Side-chain changes in a minibinder designed against a bacterial DUF3368 domain-containing protein

A tryptophan lying between a hydrophobic patch and a run of arginines and lysines is the most distinctive residue of this site on the target, a bacterial DUF3368 domain-containing protein. The binder has 64 residues and three helices. Every structure and binding outcome described here is computed, not measured.

Target sequence: MKEPAVTDSSCLIVLERVDQLELLPALFHPLLASPTVRDEFSSQPEWLQVQAPSNTALVNVLRLIMGEGEAEAIALAIERQYLLILDDRKARTWAKRLGIRLIGTAGILVRAKRAGLLGAVRPILEDMEVAGFRMSPQLKQEVLRLAGE

Starting binder sequence: QESPEEIFDRLIKLFIEAINYFLKNGSSKETQKKLLELAKALAKFMKKNEDVFEKAAEEDENQV

Structure prediction before any mutation:
């Protein structure tokens, strides 16, 4: 049984760039994106459910301190009590303090390896770096450690 | 004699408490207005003190 989640645009974009977008429907169901995140991604895979958060008052508050896509994703994760896929470091700070369960795109690679969907995480991490995904050396080391690499 | 870091920590805690109150107790217009005003004040503080928020965000960025 796959875990439900809400995604941000960064995860969709980077996984598509490295030809690993298919990991998302293999790990998560349903996978929700806000209309703002959908528009930033431009592709519309059938497995991606587009849903606006209903608590527009909360979104209006959050977008004063973060981007619109992040605000919508956080509000949606709160409403659904779903795992939130989020990479933006500032938005992650807020989501963590709001008690939202988080995973980053690099963490998804670890989960995918543990589920038998990947043989190795390191080459994909390196492709992500080449594609412009920024990751601290400490995050990279922790991801590789968790992956047994 | 609170440092900017201590002021920011108190503002974050206050903001999180206000959001949780809003989520638990409904969305009256008075509550929405007060939460919006607090968010504006916090946004202003963060702009004046970008280094404080960047440091906090840096400490969180190493999590999977």
């Amino acid at each position: 049984m796959k875990e439900p989640a809400v995604t941000d645009s960064s995860c969709l974009i980077v996984l598509e760039r490295v030809d690993q977008l298919e990991l998302l429907p293999a790990l998560f169901h349903p996978l929700l994106a806000s209309p703002t995140v959908r528009d930033e991604f431009s592709s519309q895979p059938e497995w991606l459910q587009v849903q606006a958060p209903s608590n527009t008052a909360l979104v209006n508050v959050l977008r004063l301190i973060m981007g619109e896509g992040e605000a919508e994703a956080i509000a949606l994760a709160i409403e659904r009590q779903y795992l939130l896929i989020l990479d933006d470091r500032k938005a992650r700070t807020w989501a963590k303090r709001l008690g939202i369960r988080l995973i980053g795109t690099a963490g998804i690679l670890v989960r995918a390896k543990r589920a038998g969907l990947l043989g190795a995480v390191r080459p994909i991490l390196e492709d992500m770096e080449v594609a412009g995904f920024r990751m601290s050396p400490q995050l990279k080391q922790e991801v590789l450690r968790l992956a047994g690499e | 004699q609170e440092s900017p870091e201590e002021i920011f920590d108190r503002l974050i805690k206050l903001f999180i408490e206000a959001i949780n109150y809003f989520l638990k107790n409904g969305s009256s217009k008075e509550t929405q207005k007060k939460l919006l005003e607090l968010a504006k004040a916090l946004a202003k503080f963060m702009k004046k003190n970008e280094d404080v928020f960047e440091k906090a965000a840096e400490e969180d960025e190493n999590q999977v």

In the starting model, binder helices 1 and 2 cover that tryptophan, Trp94, and the target's Leu58, Val61, Leu64, Ile65 and Leu98. Helix 3 and the tail follow the target's Arg89, Lys90, Arg92 and Lys96. Each variant is made from, and compared with, the reference, meaning the best design so far.

The variant p.Ile16Asp ranks far lower than the starting design. Ile16, in binder helix 1, rests against target Trp94, Arg97 and Leu98, whereas with aspartate the binder cannot be placed reliably. Burying a carboxylate among nonpolar groups probably costs more than the nearby arginine can repay. The change is discarded.

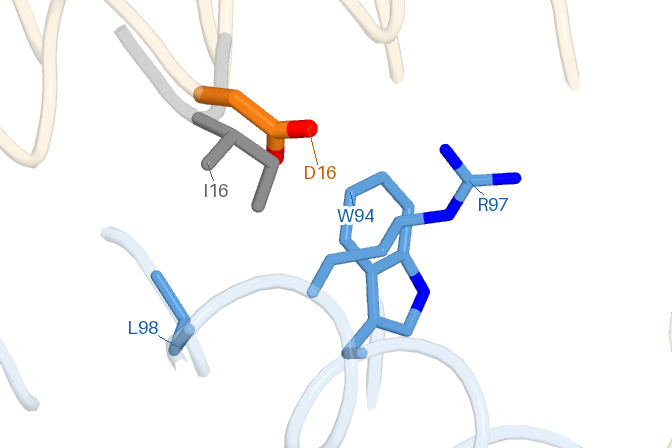
Close-up of p.Ile16Asp, with the old side chain in gray, the new one in orange and target Trp94, Arg97 and Leu98 in blue. Here and below, any dashes link polar atoms that lie close in one sampled model; the text counts only contacts that most of the models share.

With p.Phe53Tyr, in helix 3, predicted binding is improved. The phenylalanine lies against target Lys90, Thr93 and Trp94; the tyrosine keeps the Lys90 contact and forms a hydrogen bond to Trp94. Elsewhere, binder Leu42 reaches target Ile65, and binder Met46 leaves Trp94. A ring with a polar tip seems to suit this border between nonpolar and charged surface. This variant becomes the reference.

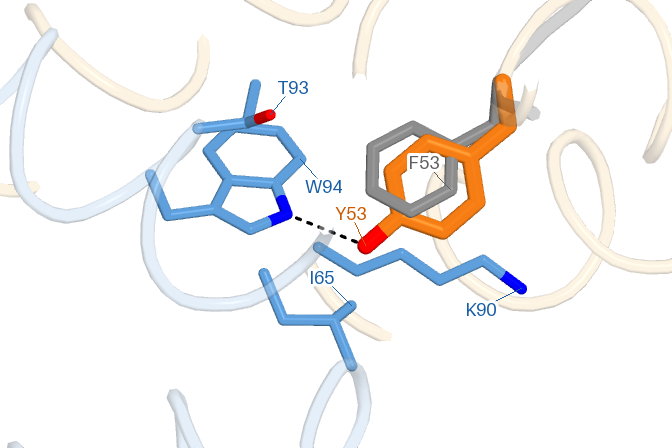
The change p.Phe53Tyr beside target Ile65, Lys90, Thr93 and Trp94.

The helix 1 change p.Ile19Thr underperforms in silico. Ile19 contacts target Leu98, while threonine hydrogen-bonds to target Asn55 and touches target Ala57 in a shifted pose. Binder Phe8, Asp9 and Ile12 gain contacts with target Trp94, Arg97 and Leu98, respectively, but Ile12 loses Trp94, and binder Phe15 loses both Trp94 and target Ile65. The new interactions apparently fail to make up for the original hydrophobic fit, and Ile19 is retained.

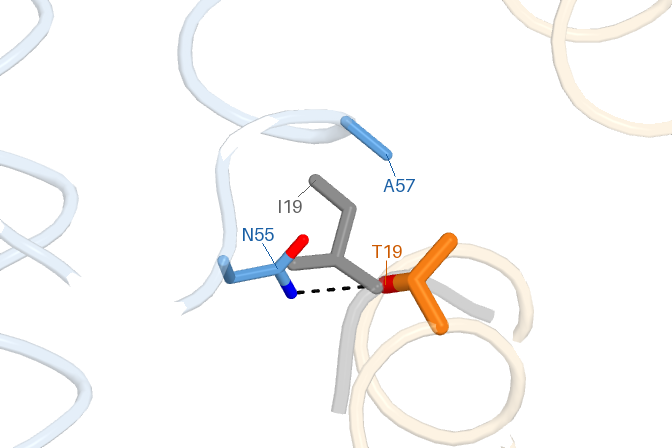
The change p.Ile19Thr near target Asn55 and Ala57, with the old binder superposed on the new pose.

Predicted binding is unchanged by p.Ile12Trp. In the reference, this helix 1 isoleucine touches target Trp94, and the larger indole extends to target Arg97 as well. Binder Val64 also picks up target Glu142. Position 12 appears to have room for bulk without profiting from it, so the reference stands.

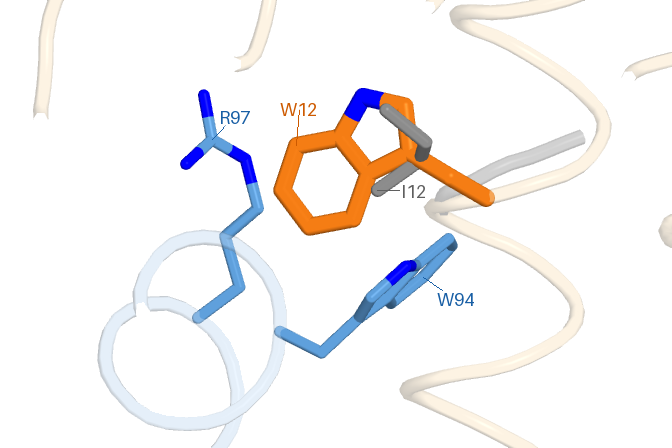
The change p.Ile12Trp with target Trp94 and Arg97.

One turn along the helix, p.Ile16Trp ranks far worse. The new side chain still meets target Arg97 and Leu98 but lacks the isoleucine's contact with target Trp94. Binder Met46 regains Trp94, while binder Phe22 and Leu42 part from target Leu58 and Ile65, respectively. Together with the aspartate result, this suggests that position 16 needs a side chain both nonpolar and compact enough to let its neighbors settle. Isoleucine stays.

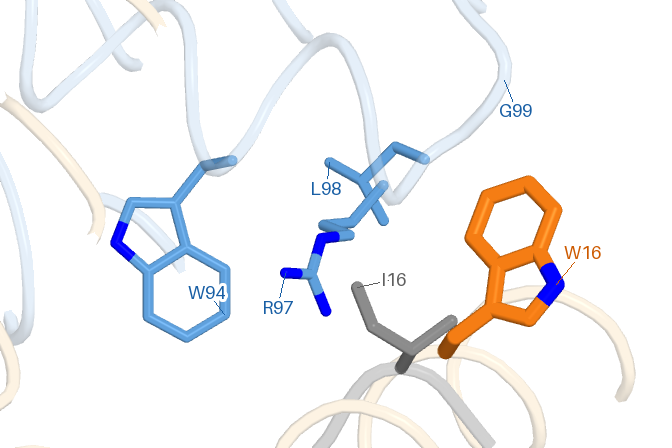
The change p.Ile16Trp among target Trp94, Arg97, Leu98 and Gly99.

The variant p.Phe22Tyr ranks level with the reference. Late in helix 1, Phe22 lies against target Ala57 and Leu58, whereas tyrosine contacts the target loop residue Asn55 and hydrogen-bonds to it. This looks like an even trade of nonpolar contact for polar contact, and it is not adopted.

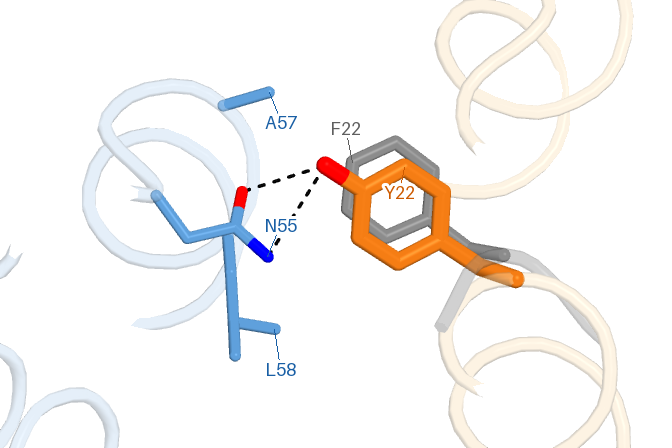
The change p.Phe22Tyr beside target Asn55, Ala57 and Leu58.

In helix 3, p.Glu50Met leaves the ranking about the same. Glu50 forms a salt bridge with target Lys90, which methionine only grazes. The ion pair probably contributes little, as is common where water competes for both charges. The reference keeps its glutamate.

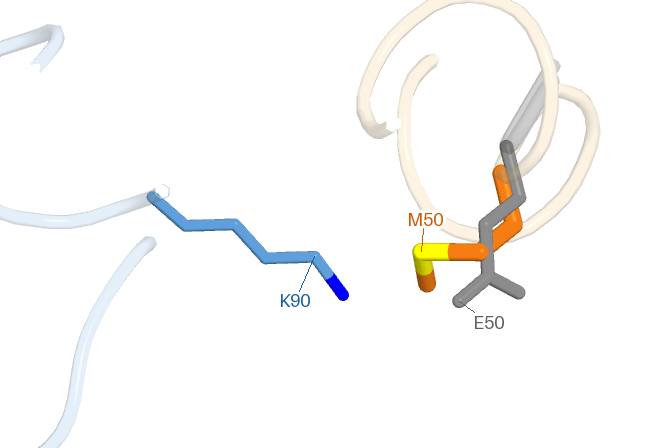
The change p.Glu50Met next to target Lys90.

For p.Glu61Asn, predicted binding is essentially unchanged. Near the end of helix 3, Glu61 touches target Arg89 and Ser136 and pairs with the arginine's charge. Asparagine remains against Arg89 but gives up the salt bridge and the Ser136 contact, so the charge seems dispensable here. The change is not kept.

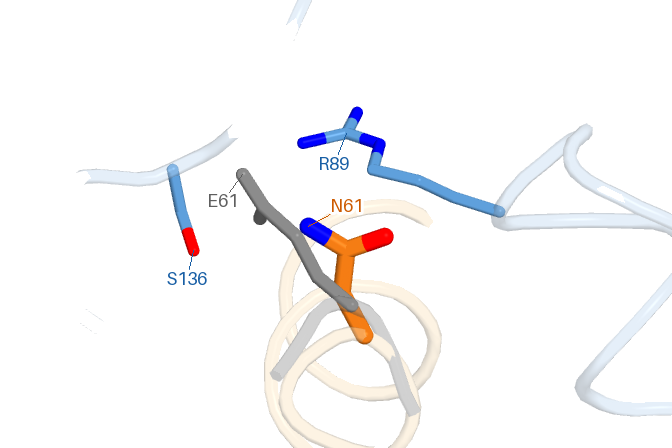
The change p.Glu61Asn with target Arg89 and Ser136.

The double variant p.Leu36Met/p.Glu61Asp ranks about the same as the reference. In helix 2, methionine covers target Val61 and Leu64 just as leucine does. The shorter acid at binder position 61 preserves the salt bridge to target Arg89 but no longer reaches target Ser136. Both changes conserve the local chemistry, and neither is carried forward.

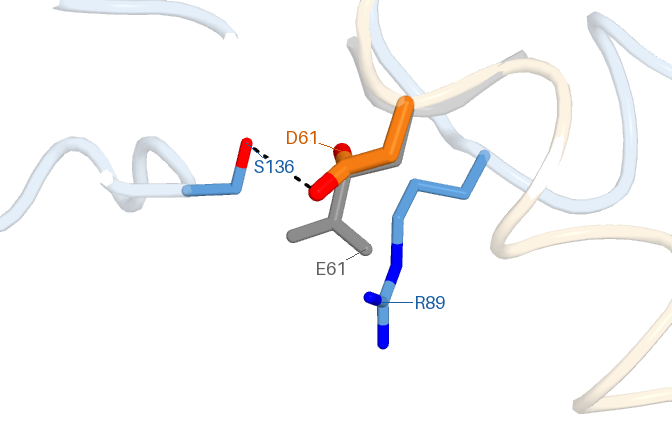
The change p.Glu61Asp with target Arg89 and Ser136.

Combining two helix 3 changes, p.Glu58Trp/p.Asp60Glu performs on a par with the reference in silico. Tryptophan settles against target Arg89, which Glu58 hardly reaches. Asp60 has a hydrogen bond to target Thr93 and salt bridges to target Lys96 and Arg97, but Glu60 finds no lasting partner in this model. Binder Val64 gains target Val143. A gain and a loss may cancel, although the pair cannot establish that, and the variant is set aside.

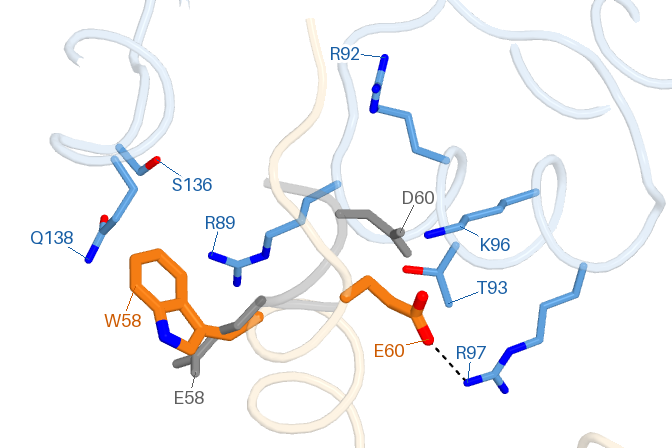
The changes p.Glu58Trp/p.Asp60Glu with target residues including Arg89, Arg92, Thr93, Lys96 and Arg97.

The variant p.Asp9Glu/p.Ala57Val ranks higher. In helix 1, Asp9 makes no persistent contact, while the longer glutamate forms a salt bridge with target Arg97. In helix 3, binder Ala57 touches target Arg89 and Lys90, and valine adds target Thr93. Either the longer reach or the fuller packing could be responsible, since the changes arrive together. Both enter the new reference alongside Tyr53.

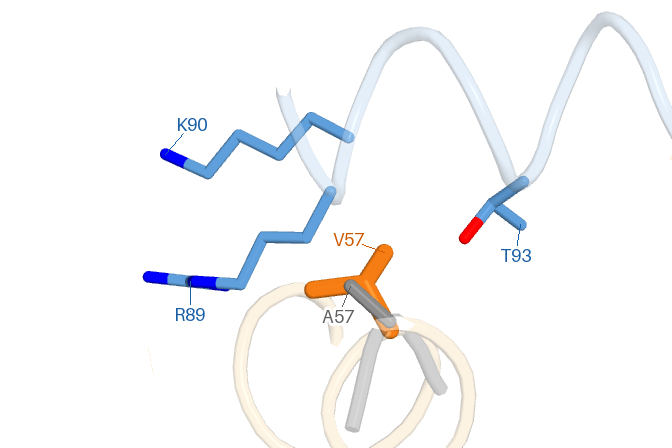
The change p.Ala57Val beside target Arg89, Lys90 and Thr93.

Made alone on this background, p.Asp60Glu outperforms the reference in silico. Aspartate hydrogen-bonds to target Thr93 and pairs with target Lys96. Glutamate gives up that hydrogen bond but lies along target Arg89, Arg92 and Thr93, forming salt bridges to both Arg92 and Lys96. Its extra methylene plausibly supplies the necessary reach. The same residue lacks stable contacts in the earlier variant with Trp58 and without Glu9 or Val57, so its benefit may depend on the surrounding binder residues. Glu60 joins the reference.

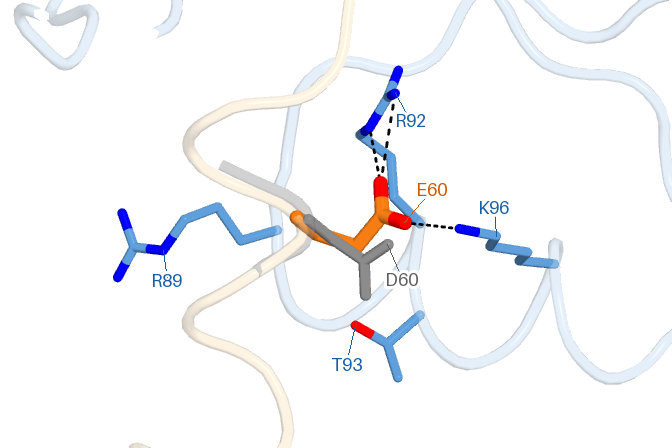
The change p.Asp60Glu among target Arg89, Arg92, Thr93 and Lys96.

In the binder's tail, p.Gln63Gly has no clear effect on predicted binding. Glutamine only brushes target Arg92 and Leu139, and glycine is similarly peripheral. Elsewhere, binder Glu60 moves from target Arg89 and Arg92 toward Lys96 and Arg97, binder Glu54 loses its salt bridge to Arg89, and binder Met46 regains target Trp94. These rearrangements seem to balance, and the reference is retained.

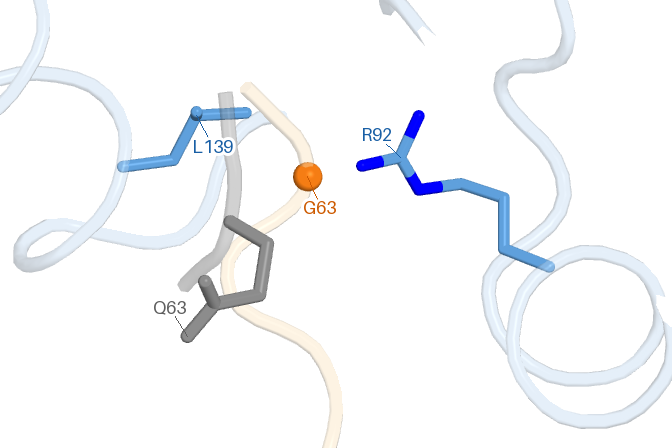
The change p.Gln63Gly near target Arg92 and Leu139.

As a single change, p.Glu61Asp ranks neither higher nor lower. Aspartate loses the glutamate's contacts with target Ser136, keeps the salt bridge to target Arg89 and adds another to target Arg92. Binder Met46 gains target Trp94 and binder Glu60 gains target Arg97, while binder Glu54 and Glu60 lose interactions with Arg89 and binder Val57 leaves target Thr93. The acids appear able to exchange basic partners with little net effect. Glu61 stays.

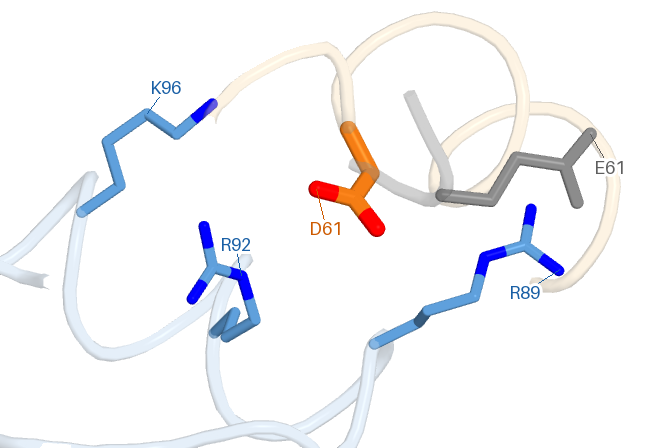
The change p.Glu61Asp near target Arg89, Arg92 and Lys96, with the old binder superposed on the new pose.

With p.Asn20Lys, the ranking holds steady. Asn20, in helix 1, has no stable partner on the target, and lysine only skims target Arg97 and Leu98. The position is probably too far toward the rim for the added charge to matter, and the change is left out.

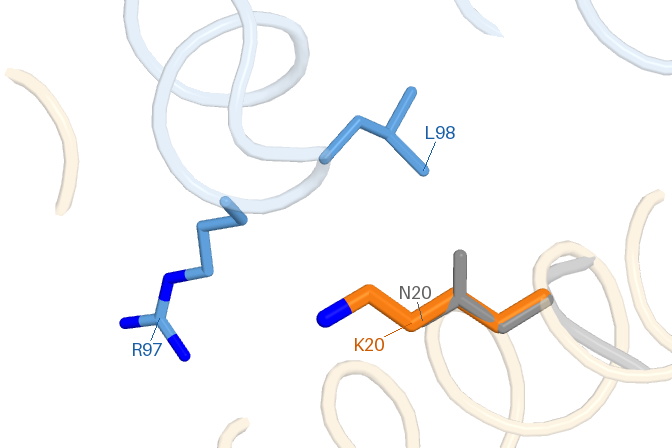
The change p.Asn20Lys beside target Arg97 and Leu98.

The variant p.Glu61Gly roughly matches the reference in silico. Removing the side chain removes its packing and its salt bridge to target Arg89, and binder Glu60 also loses touch with that arginine. The backbone hydrogen bond to target Ser136 survives. In agreement with the asparagine and aspartate variants, the side chain at position 61 seems to add little. The reference is kept.

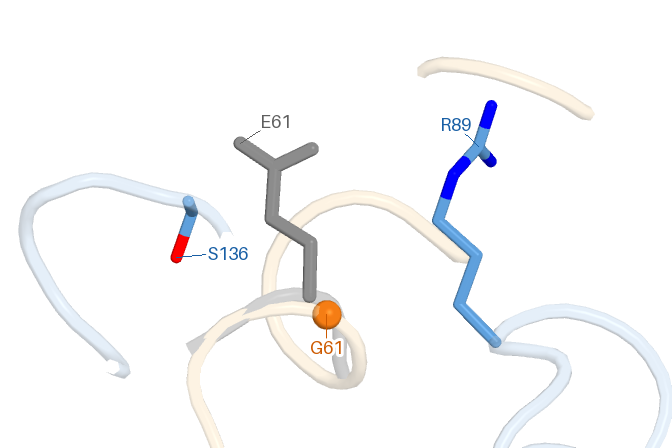
The change p.Glu61Gly with target Arg89 and Ser136.

The charge reversal p.Glu9Lys leaves predicted binding about the same. The salt bridge from Glu9 to target Arg97 disappears, and lysine finds no regular partner. That bridge therefore looks dispensable, which hints that Val57 matters more in the earlier double variant, although valine is never tested alone. Glu9 remains.

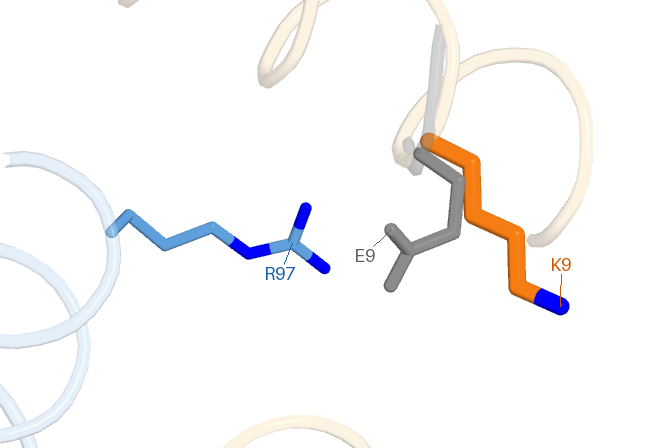
The change p.Glu9Lys next to target Arg97.

The best design overall is p.Asp9Glu/p.Phe53Tyr/p.Ala57Val/p.Asp60Glu. It ranks far higher than the starting design, and its interface is predicted with confidence.

Final binder sequence: QESPEEIFERLIKLFIEAINYFLKNGSSKETQKKLLELAKALAKFMKKNEDVYEKAVEEEENQV

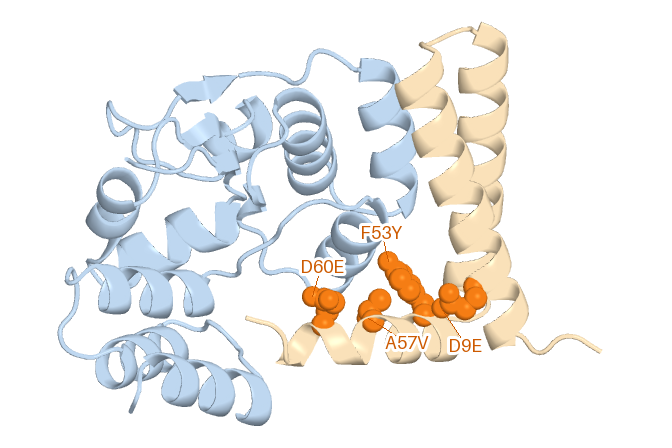
The whole final complex, with the target in pale blue, the binder in pale orange and the side chains that differ from the start as orange spheres.

Against this target, the predictions favor a closely fitted hydrophobic face. Binder Ile12, Phe15, Ile16 and Ile19 together cover target Trp94, Leu98 and the adjoining patch, supported by Phe22 and Leu23 and by Leu35, Leu36, Ala39, Leu42 and Met46 of helix 2. Among the positions tested, 16 and 19 are the most sensitive, and both do best with a medium-sized aliphatic side chain, isoleucine. Positions 12, 22 and 36 accept tryptophan, tyrosine and methionine, respectively, without a predicted gain.

Along the target's basic stretch, the predictions favor a tyrosine at binder position 53 that can hydrogen-bond to Trp94, and a glutamate at 60 long enough to reach target Arg92 and Lys96. The glutamate's benefit is seen with a small branched side chain, valine, at binder position 57. Salt bridges from binder positions 9, 50 and 61 appear individually optional, and the changes tried at 20 and 63 make little difference. The models argue against a charge or a bulky ring at position 16, and against a small polar residue at 19, even one that offers a new hydrogen bond.